The target is a cysteine hydrolase from Actinomycetes.

Target sequence: MPGTALLEIDFQGWIVALVDDPAVVTRAERVRVAQRARGAHLFCLRYLDADGGERGDPRSAEARFIPALAPPADALVLSKSGRDAFDDPDLETNLRIRGVAHVVLTGLLTDHGVLHAARSAHRLGFEVTVIADACRSDTAANHDAGLRALTSLGAHVR

Starting binder sequence: MTPVEKLKGRVFKGFVKEERRIIKEMEESGLYTEEDVKAMREVFLGIYKEALEFFAKAEKREAKARGE

Backbone model:
Amino acid sequence: MPGTALLEIDFQGWIVALVDDPAVVTRAERVRVAQRARGAHLFCLRYLDADGGERGDPRSAEARFIPALAPPADALVLSKSGRDAFDDPDLETNLRIRGVAHVVLTGLLTDHGVLHAARSAHRLGFEVTVIADACRSDTAANHDAGLRALTSLGAHVR
Amino acid sequence: MTPVEKLKGRVFKGFVKEERRIIKEMEESGLYTEEDVKAMREVFLGIYKEALEFFAKAEKREAKARGE
Repeated sequence: MPGTALLEIDFQGWIVALVDDPAVVTRAERVRVAQRARGAHLFCLRYLDADGGERGDPRSAEARFIPALAPPADALVLSKSGRDAFDDPDLETNLRIRGVAHVVLTGLLTDHGVLHAARSAHRLGFEVTVIADACRSDTAANHDAGLRALTSLGAHVR
Repeated sequence: MTPVEKLKGRVFKGFVKEERRIIKEMEESGLYTEEDVKAMREVFLGIYKEALEFFAKAEKREAKARGE
């Protein structure tokens, strides 16, 4: 039976501060609880500026995971400095080694990191589900554009 | 990490790297359709499944040997 992974994209202090609906965090918590109860593997992804500074230091208030979505001990934490989490082949490797065939995405921003990761996962042969209410962007318009792009590439938007 | 777990990681890292190289070559050549690329990805998904089964058996044997 193919496995499922939940990929949480960039729930970090400075990025959450950009979104138009911070209640997205509570909805992402609910998705995490539900997916883990079904046995999904949890991946917590974060963006770190390559050139350092507060947004490059995972311990800083800017770059750390927000406390409500802090990674539990059994989560895999992966860091990236680009827009697409799949640019680092370790993400794909860790999904394959765990028998994952279905990727569920939550995160920020809908039209950036989430969209890029979904497109790559789809191209790589994973089934892709995006939980729309657990994604947000800096504006409602950018969020809606992100959802349309996700649907167009063949992701299941719920 | 046990020796079996370490080998498993190396094997899968190799398969993922090779799949990416082959798919890129297929796409850049202009000789293959999107259906051809999808079919090749399905071949690699089959390889991953078989390798997972192989390593599940090896991990069981290793665990039993440690308990003896």

All structures and binding effects described here are inferred by computation, and none has been observed experimentally.

The first variant, E59L, is predicted to destabilize the complex. E59 lies in the binder's second helix and has no lasting contact with the target, yet with leucine there the binder cannot be placed reliably. The contacts do not explain this, and the starting design remains the parent sequence.

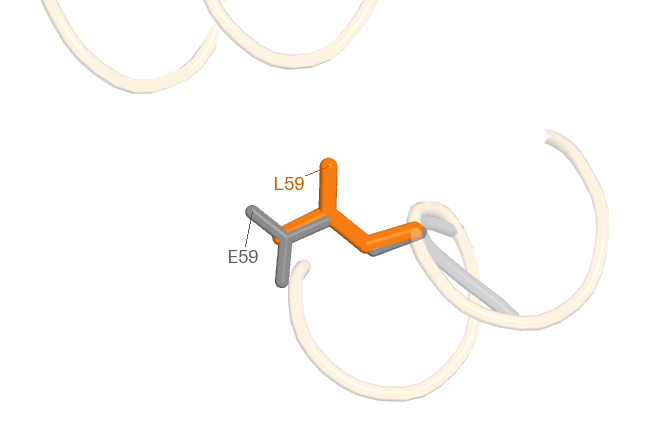
E59L overlaid on the parent's pose, with the old side chain in gray and the new one in orange; target residues, blue in these close-ups, are too distant to appear. Each close-up shows one of several predicted models, with close polar atoms joined by dashes; the discussion ignores those that don't recur across predictions.

V16K, in the first helix, is inferior by the score. The parent's valine rests against target E92 and T93, whereas the lysine variant has no dependable binding position. Lysine could in principle pair with E92, but this spot may suit a compact, nonpolar side chain better.

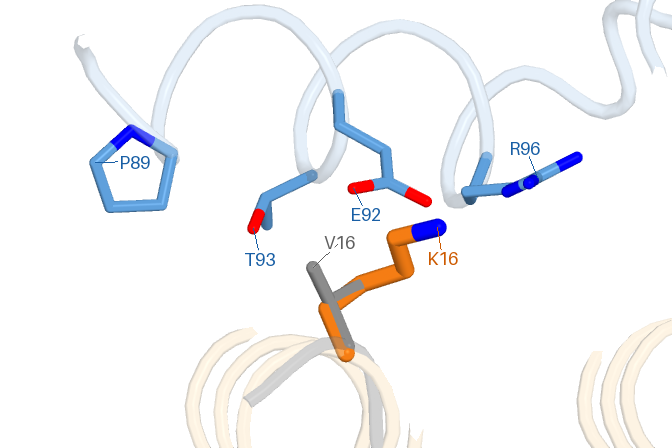
V16K overlaid on the parent's pose, near target P89, E92, T93 and R96.

Combining F12Y with V16Y is predicted to destabilize the complex. In the parent, binder F12 lies against target R96 and I97, one helical turn from V16. The mutations add a hydroxyl at one position and a large ring at the other, and the docking becomes uncertain. Either could be responsible.

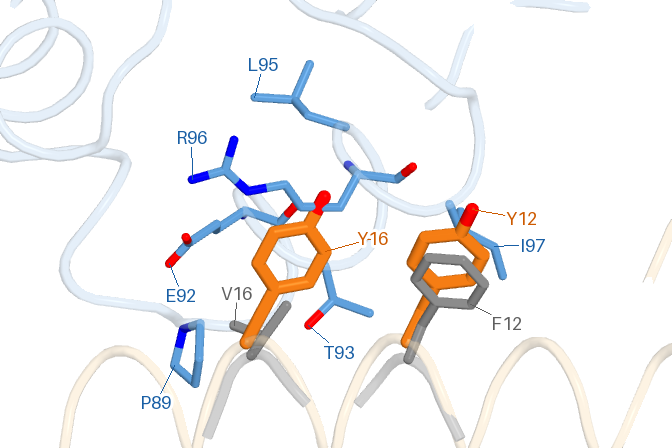
F12Y and V16Y overlaid on the parent's pose, with target E92, T93, R96 and I97 among the residues drawn.

K13R scores as inferior to the parent sequence. Binder K13 forms a salt bridge with target D90. Arginine keeps the positive charge but spreads it over a broad, flat group, and no trustworthy pose emerges. Charge alone is evidently not enough to preserve the modelled arrangement.

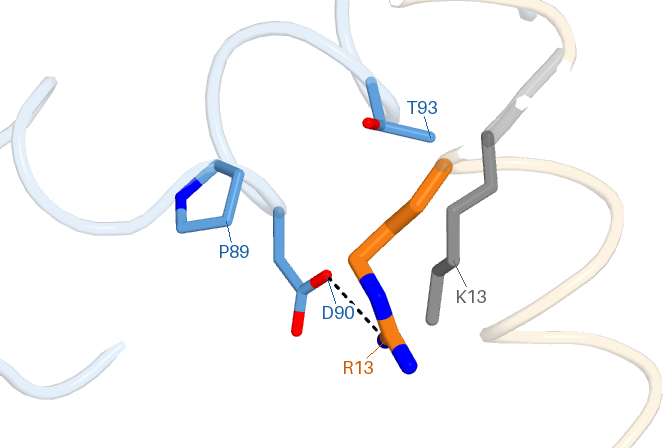
K13R beside target P89, D90 and T93.

With K8W, the complex is predicted to be less stable. Binder K8 leans on target I97, a contact that suits the hydrocarbon stretch of a lysine. Tryptophan offers more nonpolar surface, but the binder's placement becomes doubtful, perhaps because a rigid ring adapts less easily than a flexible chain.

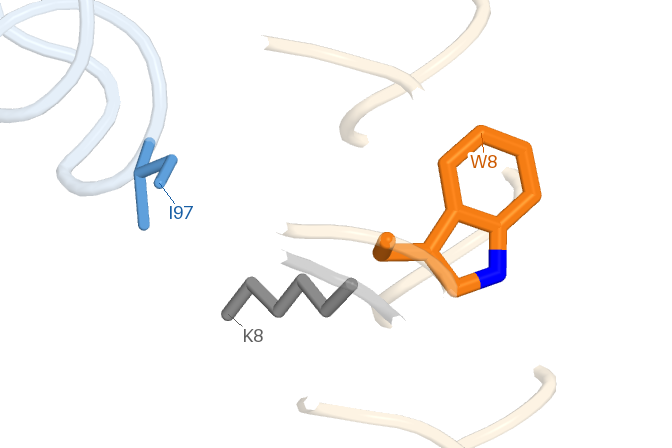
K8W beside target I97.

The double mutation V16Q and R20Y is inferior by the score. In the parent, binder R20 hydrogen-bonds to the backbone of target F86, lies along P89 and forms a salt bridge with E92. Tyrosine cannot supply that charge, and glutamine makes position 16 polar. The variant has no reliable pose, and the two effects cannot be separated.

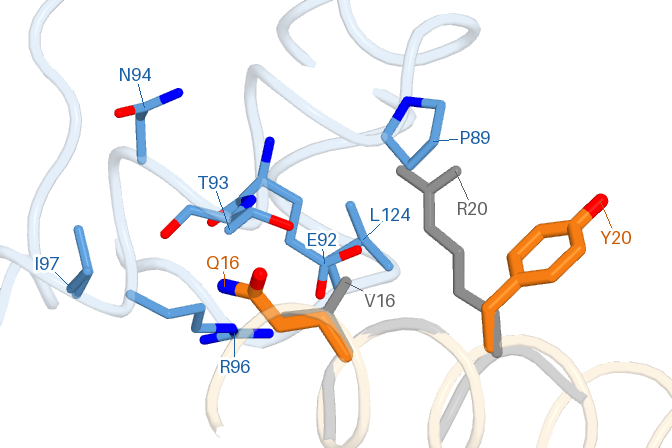
V16Q and R20Y overlaid on the parent's pose, with target P89, E92, T93 and R96 among the residues drawn.

F12E together with R41T is predicted to destabilize the complex. Binder R41, in the second helix, contacts target R123 and L124 and hydrogen-bonds to the R123 backbone, despite the nearby like charge. Threonine is probably too short to do the same, while glutamate replaces the F12 ring with a charge beside the nonpolar I97. Either change might account for the uncertain docking.

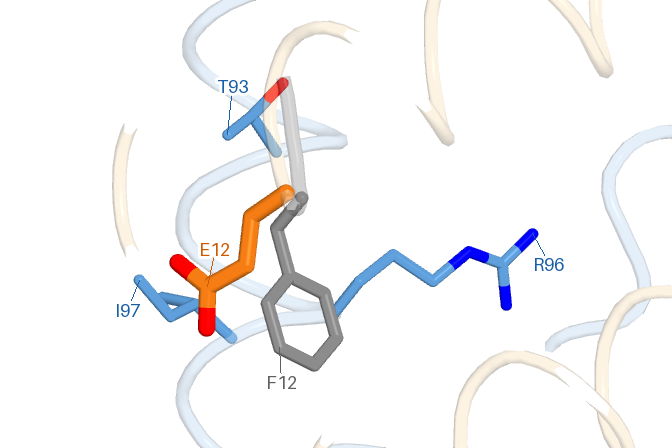
F12E overlaid on the parent's pose, near target T93, R96 and I97.

E68Q, at the binder's C-terminus, is also inferior by the score. This loop residue has no stable target contact, yet neutralizing it leaves the pose unresolved. As with E59L, the contacts offer no explanation. The starting pose may simply be fragile, which calls for caution in reading specific chemistry into its loss.

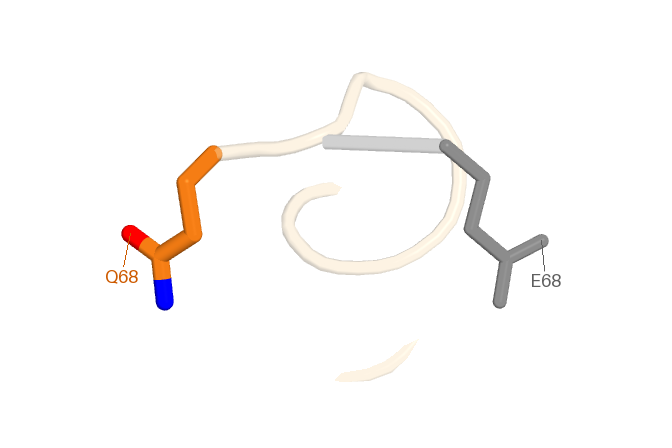
E68Q overlaid on the parent's pose, with no target residue close enough to draw.

R20M is predicted to destabilize the complex. Methionine is long enough that it might still lie along target P89, but it cannot form arginine's salt bridge with E92 or donate a hydrogen bond to F86. No convincing pose is found, which suggests that the polar tip of R20 matters.

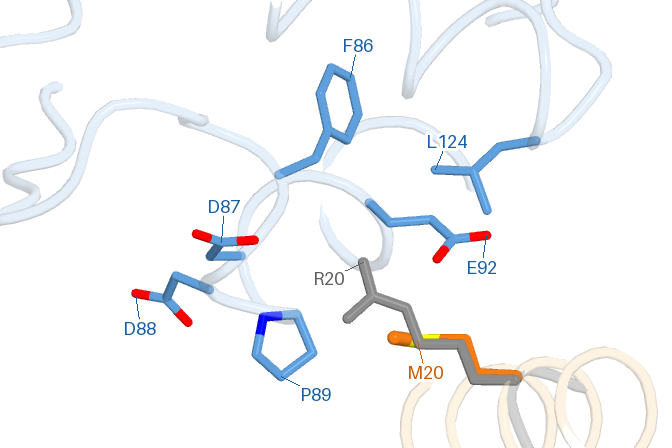
R20M overlaid on the parent's pose, near target F86, D87, P89 and E92.

Pairing K13D with R20A gives a variant that is inferior by the score, with no well-defined docking. Aspartate puts a negative charge where binder K13 paired with target D90, and alanine is too small to reach the partners of R20. Both plausibly hurt on this acidic stretch of the target, though their shares are unknown.

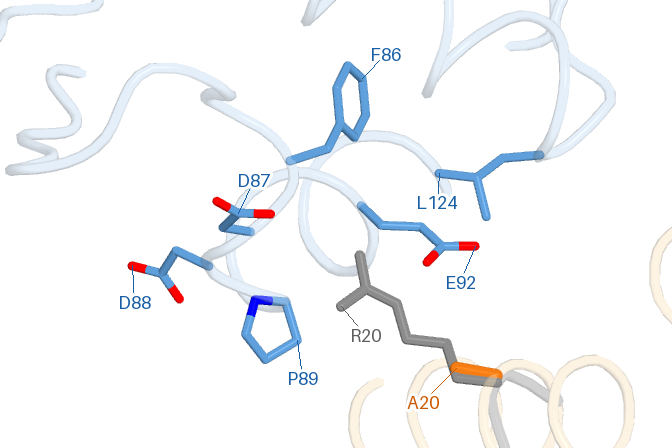
R20A overlaid on the parent's pose, near target F86, D87, P89 and E92.

For F12W, the prediction is a destabilized complex. The parent's phenylalanine fits against target R96 and I97, but with tryptophan the binder has no secure placement. Since this mutation stands alone, it suggests that the site is sensitive to side-chain shape and that aromatic character is not sufficient.

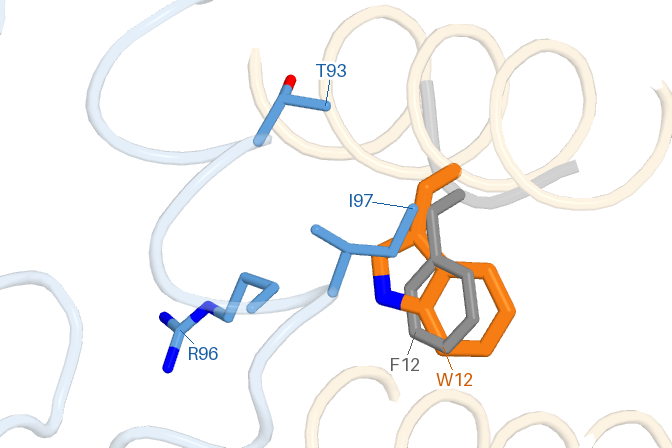
F12W beside target T93, R96 and I97.

L52S, in the second helix, is predicted to stabilize the complex greatly. The leucine rests against target I97, while the smaller, polar serine only grazes R96. Giving up a nonpolar contact does not explain such a gain, although the binder may settle differently as a whole. This variant becomes the parent sequence.

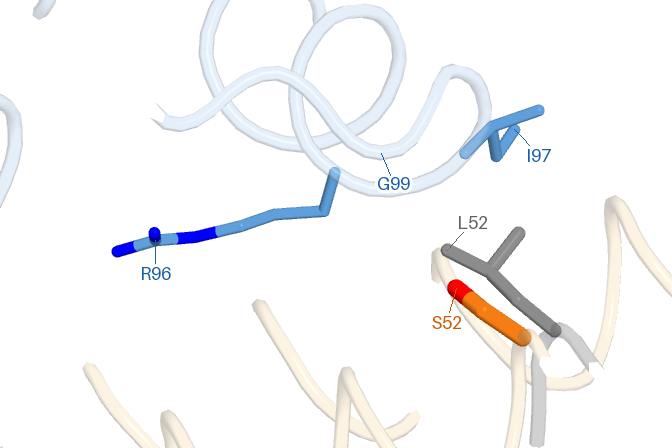
L52S beside target R96, I97 and G99.

G9F is inferior by the score to this new parent. Binder G9, in the first helix, only brushes target I97, whereas phenylalanine reaches both T93 and I97. The added contact brings no benefit, possibly because so large a ring crowds the meeting of the two helical surfaces.

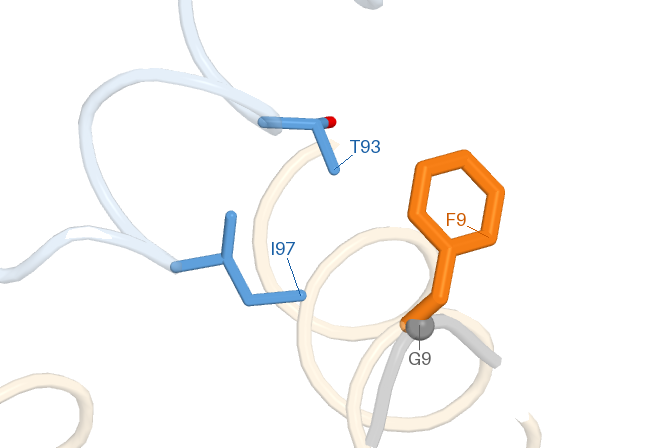
G9F beside target T93 and I97.

F12M with E27R is predicted to destabilize the complex severely. In the parent, binder E27 forms a salt bridge with target R123, so arginine would turn an attraction into a repulsion. Methionine meanwhile removes the ring that meets R96 and I97. The binder loses its well-defined pose, and neither mutation can be blamed alone.

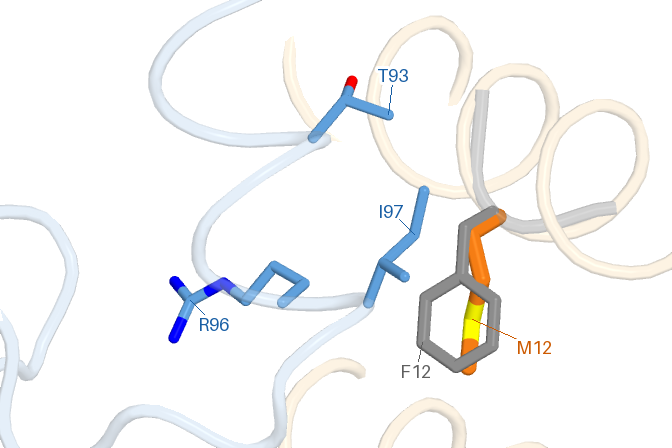
F12M overlaid on the parent's pose, near target T93, R96 and I97.

The combination of G9V and S52L is superior by the score. Valine sits against target I97, which glycine hardly reached, and the restored leucine contacts I97 and G99, although binder K8 loses a hydrogen bond to the I97 backbone. Valine may fill the space without the crowding suspected for phenylalanine. Both mutations are carried forward, so the parent sequence now differs from the starting design only by G9V.

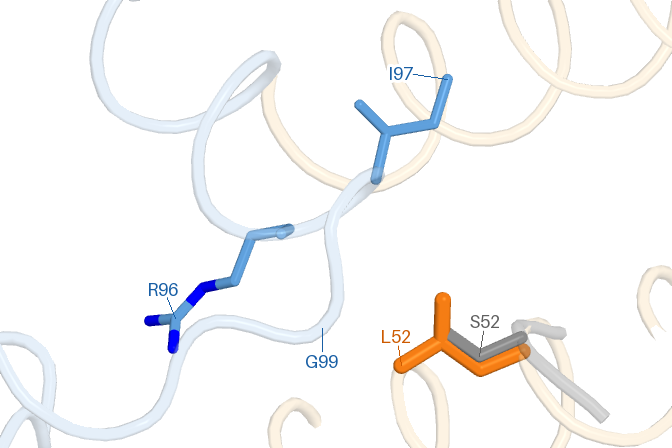
S52L beside target R96, I97 and G99.

F12L with L45A is predicted to destabilize the complex by a wide margin. Leucine at position 12 keeps the contact with target I97 but loses R96. In the second helix, alanine gives up the light contacts that binder L45 made with target R96, L124 and G125. Binder K8 regains its hydrogen bond to the I97 backbone and K13 meets target T93, but these apparently cannot offset the thinner packing. The parent sequence is retained.

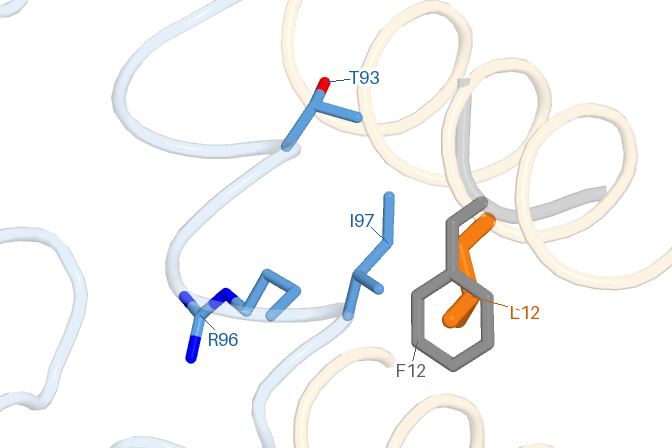
F12L beside target T93, R96 and I97.

The best design overall is the starting sequence with G9V: MTPVEKLKVRVFKGFVKEERRIIKEMEESGLYTEEDVKAMREVFLGIYKEALEFFAKAEKREAKARGE

It is far superior to the start by the score, and its interface is predicted with confidence. Because position 52 has returned to leucine, this comparison isolates valine 9 as the source of the improvement.

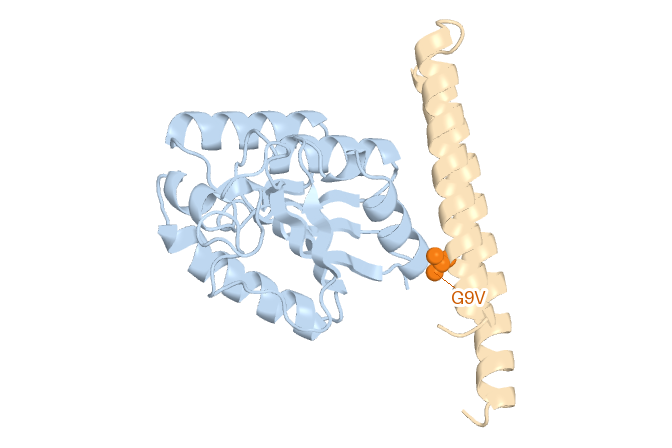
The whole final complex, with the target in pale blue, the binder in pale orange and the side chain that differs from the start as orange spheres.

The predictions favor a binder that surrounds target I97 and the neighboring R96 with well-fitted, largely nonpolar surface. Binder K8, V9, F12 and L52 meet I97, while F12 and Y48 meet R96. Position 9 does best with a modest hydrophobic side chain, position 12 with phenylalanine, and position 16 with a compact valine against target E92 and T93. Position 52 is more permissive, since serine also does well there when position 9 is glycine.

Around this patch, the predictions favor arginine at binder position 20, which pairs with target E92 and hydrogen-bonds to the backbone of F86 and D87. They also support keeping binder E27 opposite target R123, and binder R41 against R123 and L124, though these two were only changed alongside other residues. Lysine is preferred to arginine at position 13, even though its salt bridge with target D90 is absent from the final model. The changes to avoid are bulky rings at positions 8 and 9, replacement of F12 or V16, and loss of the charged tip of R20.